# Designing a nanobody against leucyl/phenylalanyl-tRNA--protein transferase

The target is bacterial leucyl/phenylalanyl-tRNA--protein transferase.

Target sequence: MGRSLRKTLKAGVYDIRWDTAFADVITACASTPRPGQDGTWITDEMLEAYVTLHELGFAHSVEAWAGGELKGGFYGVSLGAAFFGESMFAHAPDASKVAFTTAVERFQAWGFHFIDCQVETEHLARFGAEHWPRKRFLQALGRALQEPTRRGRWTEA

Starting nanobody, numbered sequentially along the chain: QVQLVESGGGSVQAGGSLRLSCAASGSTSSIRLMGWFRQAPGKEREGVAALITSSGSTYYADSVKGRFTVSLDNAKNTVYLQMNSLKPEDTALYYCAAEKLVISGSWDEDFINYWGQGTQVTVSA

Every structure and binding effect described here is predicted by computation, and none has been measured.

## CDR3 and CDR1 around the target's strand and its neighbors

What happens when the binder's Val102 changes to Leu? This CDR3 valine forms backbone hydrogen bonds with the target's His113 and Ile115 and rests against its Phe114 and Trp132.

Result: Predicted affinity is lower. Leucine keeps these contacts, but the binder's Ser54 loses its backbone hydrogen bond to the target's Arg143. Valine's compact, branched shape may suit this strand-like pairing better.

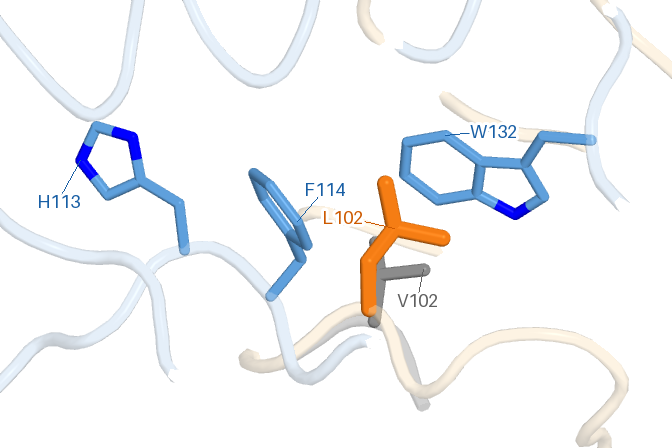
Val102 to Leu beside the target's His113, Phe114 and Trp132, with the old side chain gray, the new one orange and target residues blue. Only one of the repeated predictions is pictured each time, with dashes for its possible hydrogen bonds; some don't hold up in repeat predictions, and the text doesn't count them.

How does a variant combining Val102 to Ala with Ser104 to Gly fare? Both positions pair with the target's backbone, and Ser104 hydrogen-bonds to its Ile115, Asp116 and Cys117.

Result: The calculation strongly disfavors it and finds no reliable binding arrangement. Less packing and a looser backbone could both contribute.

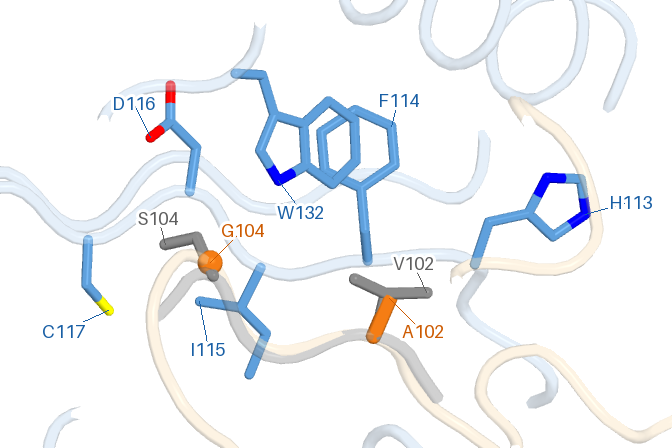
Val102 to Ala and Ser104 to Gly, with the target's His113 through Cys117 and Trp132.

What about Trp107 to Ile? This CDR3 tryptophan lies against Phe127 in a target loop.

Result: The variant is disfavored by the calculation. Isoleucine still reaches Phe127, but the binder's Tyr59 no longer does, and its Asp110 loses a salt bridge to the target's Arg6. The broad ring may help position its neighbors.

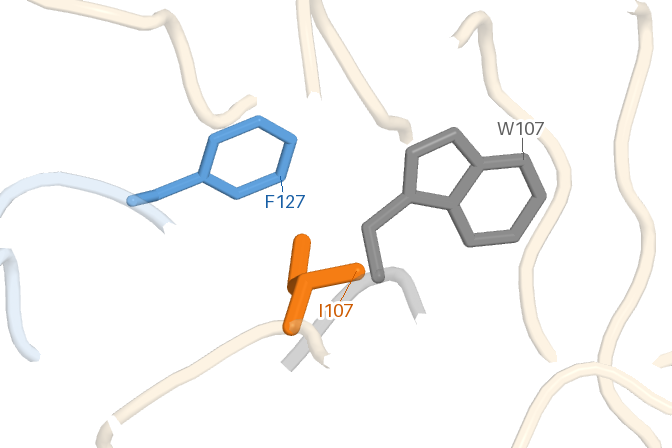
Trp107 to Ile beside the target's Phe127.

What if Arg32 to Thr accompanies Trp107 to Leu? The binder's Arg32, in CDR1, touches the target's His113, while Trp107 meets its Phe127.

Result: Predicted affinity is much lower, and the placement of the nanobody becomes uncertain. Both side chains shrink, so neither replacement can be singled out.

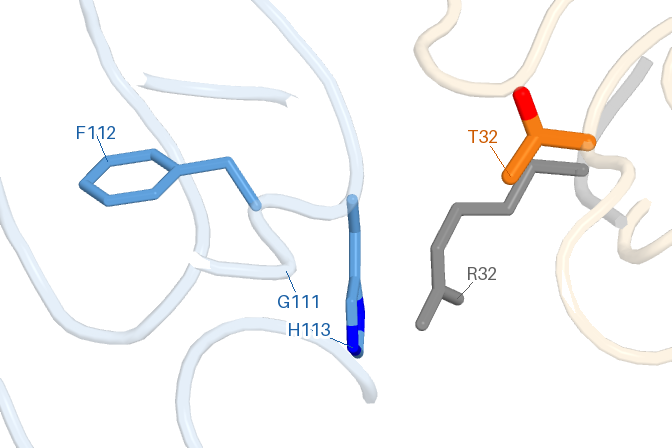
Arg32 to Thr near the target's Gly111, Phe112 and His113.

## CDR3 against the target's helix

How does Phe111 to Asn affect the prediction? This CDR3 ring touches the target's Met1 and its helical Phe100, Thr101 and Val104, while the backbone hydrogen-bonds to the target's Gln108.

Result: It is strongly disfavored by the calculation, which yields no dependable complex. A small polar amide is probably a poor cover for this largely hydrophobic patch.

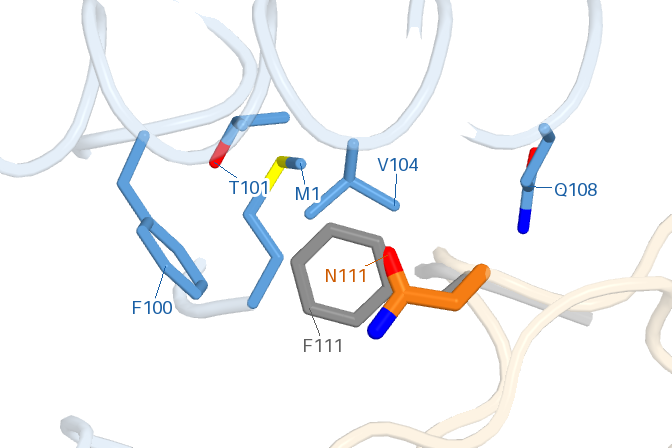
Phe111 to Asn with the target's Met1, Phe100, Thr101, Val104 and Gln108.

And Ile103 to Tyr? The binder's isoleucine sits against Phe100 and Val104 of the same target helix.

Result: Predicted affinity falls sharply, with no trustworthy fit. The site may lack room for the ring or a partner for its hydroxyl.

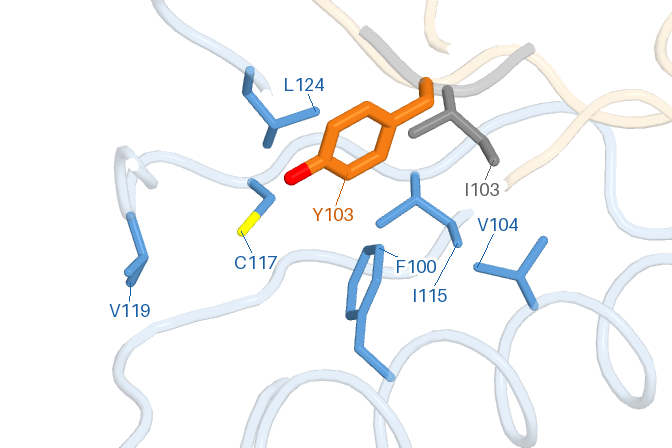
Ile103 to Tyr among the target's Phe100, Val104, Ile115 and Leu124.

## CDR2 and CDR3 around the target's Trp132 and Phe127

What follows from Ser55 to Trp? This CDR2 serine touches Arg136 in another target helix and hydrogen-bonds to it through the backbone.

Result: The calculation favors this variant, which becomes the parent sequence. Tryptophan spreads across the target's Trp132, Arg136 and Ala140. Elsewhere, the binder's Lys100 and Ser104 gain packing against the target's Gln108 and Trp132, respectively. The added buried surface probably outweighs the loss of the binder's Ser54 backbone bond to Arg143 and its Asp108 contact with Ala125.

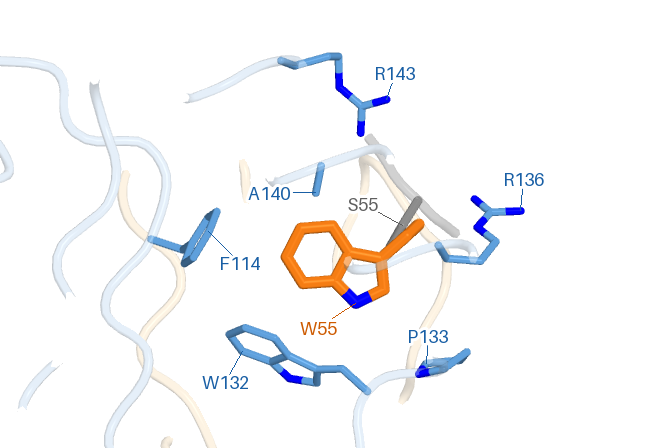
Ser55 to Trp with the target's Trp132, Arg136, Ala140 and Arg143.

What does Ser106 to Arg do? This CDR3 serine only grazes the target's Phe127.

Result: Predicted affinity is lower than for the parent sequence. Arginine finds no lasting partner, and the binder's Lys100 loses its packing against the target's Gln108. The new bulk and charge may disturb the loop without adding anything.

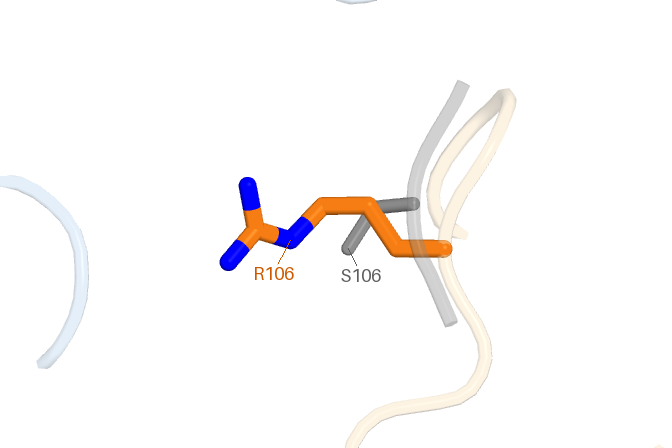
Ser106 to Arg, with no target residue close enough to be drawn.

How do Ser57 to Met and Ser104 to Arg fare together? Ser57, in CDR2, brushes the target's Trp132 and Pro133. Ser104 bonds to the backbone of the target's Ile115 and Cys117 and touches its Trp132.

Result: Predicted affinity is higher, and both replacements enter the parent sequence. Met57 settles against Trp132 and Pro133. Arg104 gives up the Cys117 bond, keeps the Ile115 and Trp132 contacts, and forms a salt bridge with the target's Asp116. The binder's framework Ala61 also meets the target's Phe127. Longer side chains plausibly fill the interface better, though the credit cannot be divided.

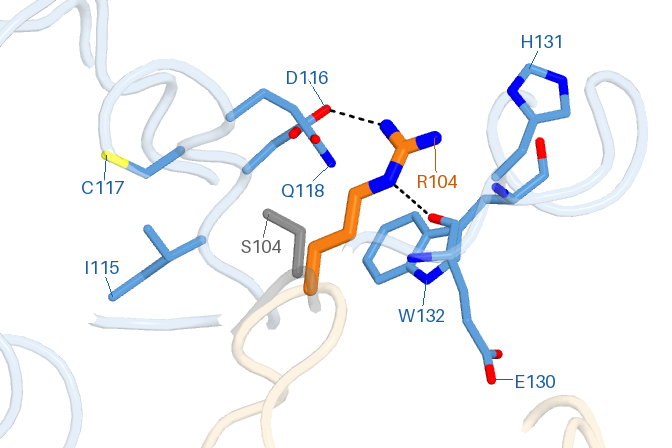
Ser104 to Arg with the target's Ile115, Asp116, Cys117 and Trp132.

What if Val102 to Ala is paired with Gly105 to Asn? The binder's valine lies against the target's Phe114 and Trp132, and its glycine skims the target loop from Leu124 to Gly128.

Result: The pair is disfavored by the calculation. Asn105 makes a backbone hydrogen bond with the target's Phe127 and touches its Gly128 and Ala129, while Ala102 no longer reaches Trp132. That lost packing may outweigh the gains.

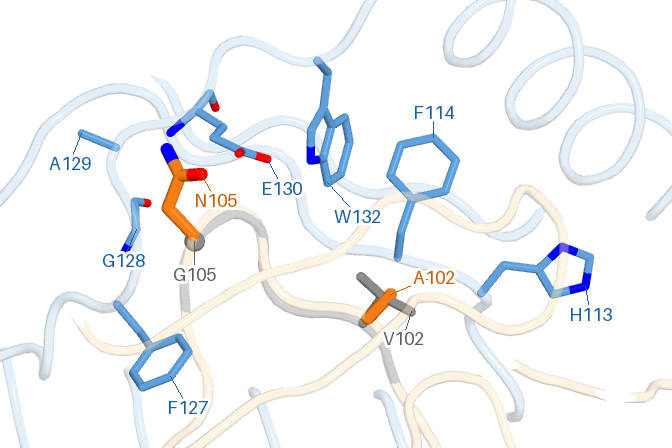
Gly105 to Asn and Val102 to Ala, with the target's Phe114, Phe127, Gly128, Ala129 and Trp132.

What does Val102 to Ala do alone? The binder's valine pairs with the target's His113 and Ile115 and touches its Phe114 and Trp132.

Result: Predicted affinity is lower. Only the Trp132 contact disappears, so Asn105 is not needed to explain the previous outcome. With leucine also disfavored, valine appears to have the size and shape this site prefers.

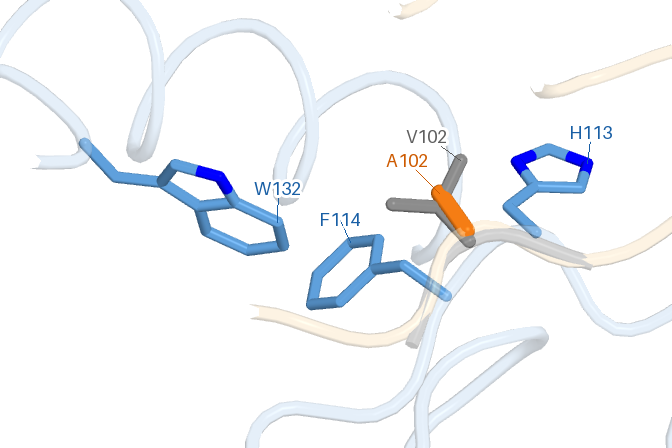
Val102 to Ala beside the target's His113, Phe114 and Trp132.

How does Tyr59 to Lys compare? This CDR2 tyrosine leans on the target's Phe127 and hydrogen-bonds to its Trp132.

Result: Favored by the calculation, this variant becomes the parent sequence. Lysine gives up the Trp132 bond but still touches Phe127 and forms a salt bridge with the target's Glu130. The binder's Gly105 gains a backbone hydrogen bond to Glu130, while its Met57 leaves the target's Pro133. Engaging the acidic side chain probably explains the gain.

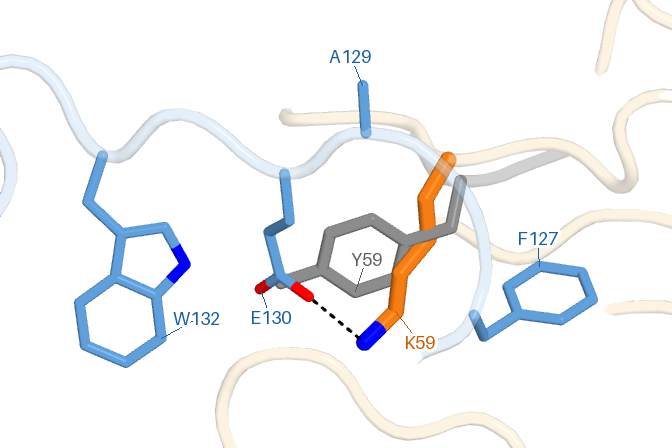
Tyr59 to Lys with the target's Phe127, Ala129, Glu130 and Trp132.

## The target's strand and its flanks

What comes of Lys100 to Ser? In the current parent sequence, this CDR3 lysine has only glancing contact with the target's Gln108 and Phe112.

Result: Predicted affinity is essentially unchanged, and Lys100 stays. Serine makes the same faint contacts, suggesting that this side chain contributes little.

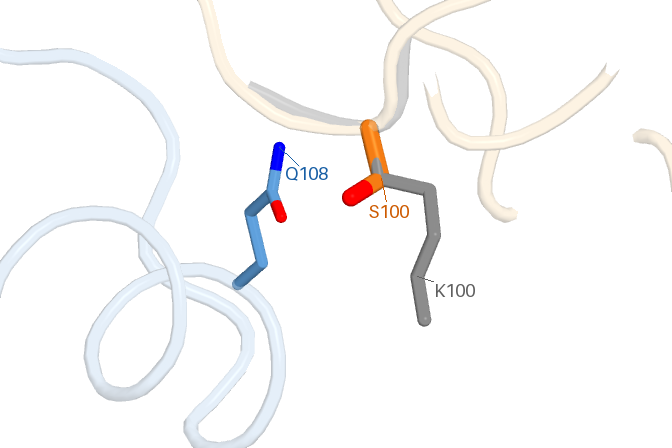
Lys100 to Ser near the target's Gln108.

And Arg104 to Met? The binder's arginine pairs with the backbone of the target's Ile115, touches its Trp132 and forms a salt bridge with its Asp116.

Result: The calculation rates the two about equally, so the parent sequence keeps Arg104. Methionine retains the backbone pairing and contacts the target's Phe114, Asp116, Trp132 and Phe137, while the binder's Trp55 trades the target's Ala140 for Pro133. Extra hydrophobic packing seems to compensate for the salt bridge.

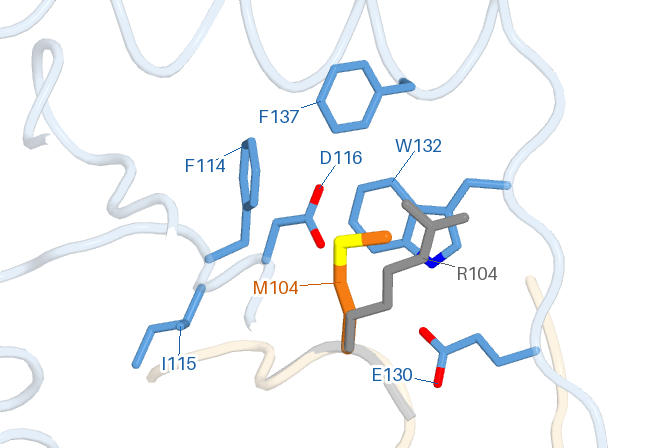
Arg104 to Met with the target's Phe114, Ile115, Asp116, Trp132 and Phe137.

What happens with Leu101 to Pro? This CDR3 leucine nestles against the target's Gln108 and the stretch from Phe112 to Ile115.

Result: Predicted affinity is far lower, and no credible complex emerges. Proline offers less hydrophobic reach and may distort the backbone next to the binder's Val102.

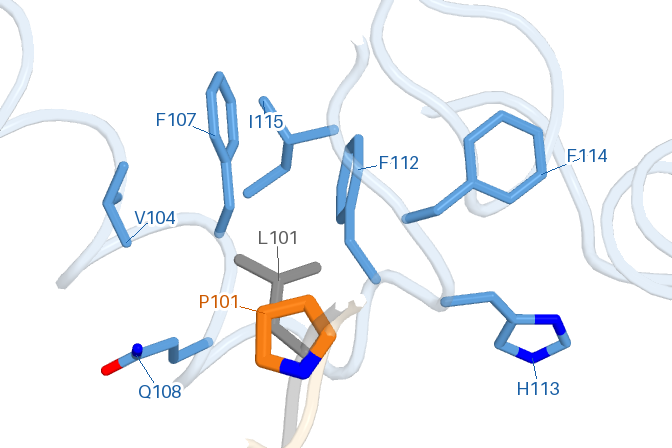
Leu101 to Pro with the target's Val104, Phe107, Gln108 and Phe112 through Ile115.

How does Trp107 to Glu fare? The binder's tryptophan still rests against the target's Phe127.

Result: The calculation strongly disfavors it and cannot place the nanobody with confidence. Isoleucine's loss suggests that the large ring matters, and a charge beside Phe127 probably adds a further cost.

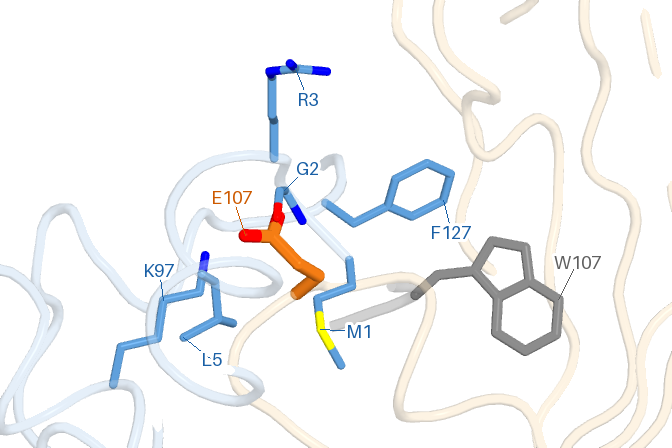
Trp107 to Glu, laid onto the parent sequence's pose, with the target's Met1, Leu5, Lys97 and Phe127.

What about Arg32 to Asp? This CDR1 arginine lies alongside the target's His113.

Result: Predicted affinity drops steeply. Aspartate hardly reaches His113. Shortening and charge reversal may both matter, but this contact change does not explain so large an effect.

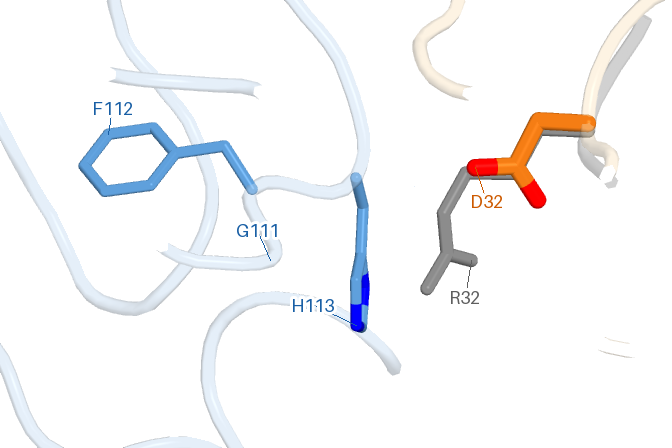
Arg32 to Asp near the target's Gly111, Phe112 and His113.

## What the target asks of a binder

The best design carries Ser55 to Trp, Ser57 to Met, Tyr59 to Lys and Ser104 to Arg. Its interface is modelled with confidence, and its predicted affinity is far higher than the starting nanobody's.

Final sequence: QVQLVESGGGSVQAGGSLRLSCAASGSTSSIRLMGWFRQAPGKEREGVAALITSWGMTKYADSVKGRFTVSLDNAKNTVYLQMNSLKPEDTALYYCAAEKLVIRGSWDEDFINYWGQGTQVTVSA

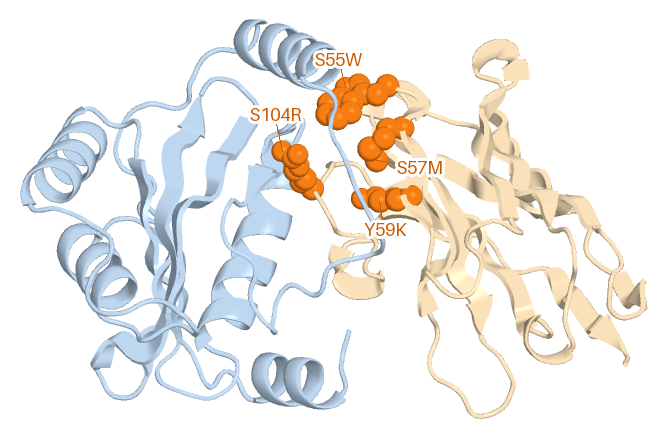
The final complex, with the target pale blue, the binder pale orange and side chains that differ from the start as orange spheres.

The predictions favor a CDR3 that pairs with the target's backbone at His113 and Ile115, supported by hydrophobic side chains that fit closely: the binder's Leu101, Val102, Ile103 and Phe111. They also favor tryptophan at binder position 107 against the target's Phe127, and keeping the binder's Arg32 beside the target's His113. Position 104 accepts a long side chain, either arginine or methionine, while position 100 tolerates serine as well as lysine.

In CDR2, the calculation prefers a broad aromatic at 55, over the target's Trp132, Arg136 and Ala140, and lysine at 59, facing its Glu130. The binder's Met57 also touches Glu130 in the final model, but is never tested alone.

The predictions argue against proline at binder position 101, leucine or alanine at 102, tyrosine at 103, arginine at 106, smaller or charged residues at 107, asparagine at 111 and aspartate at 32.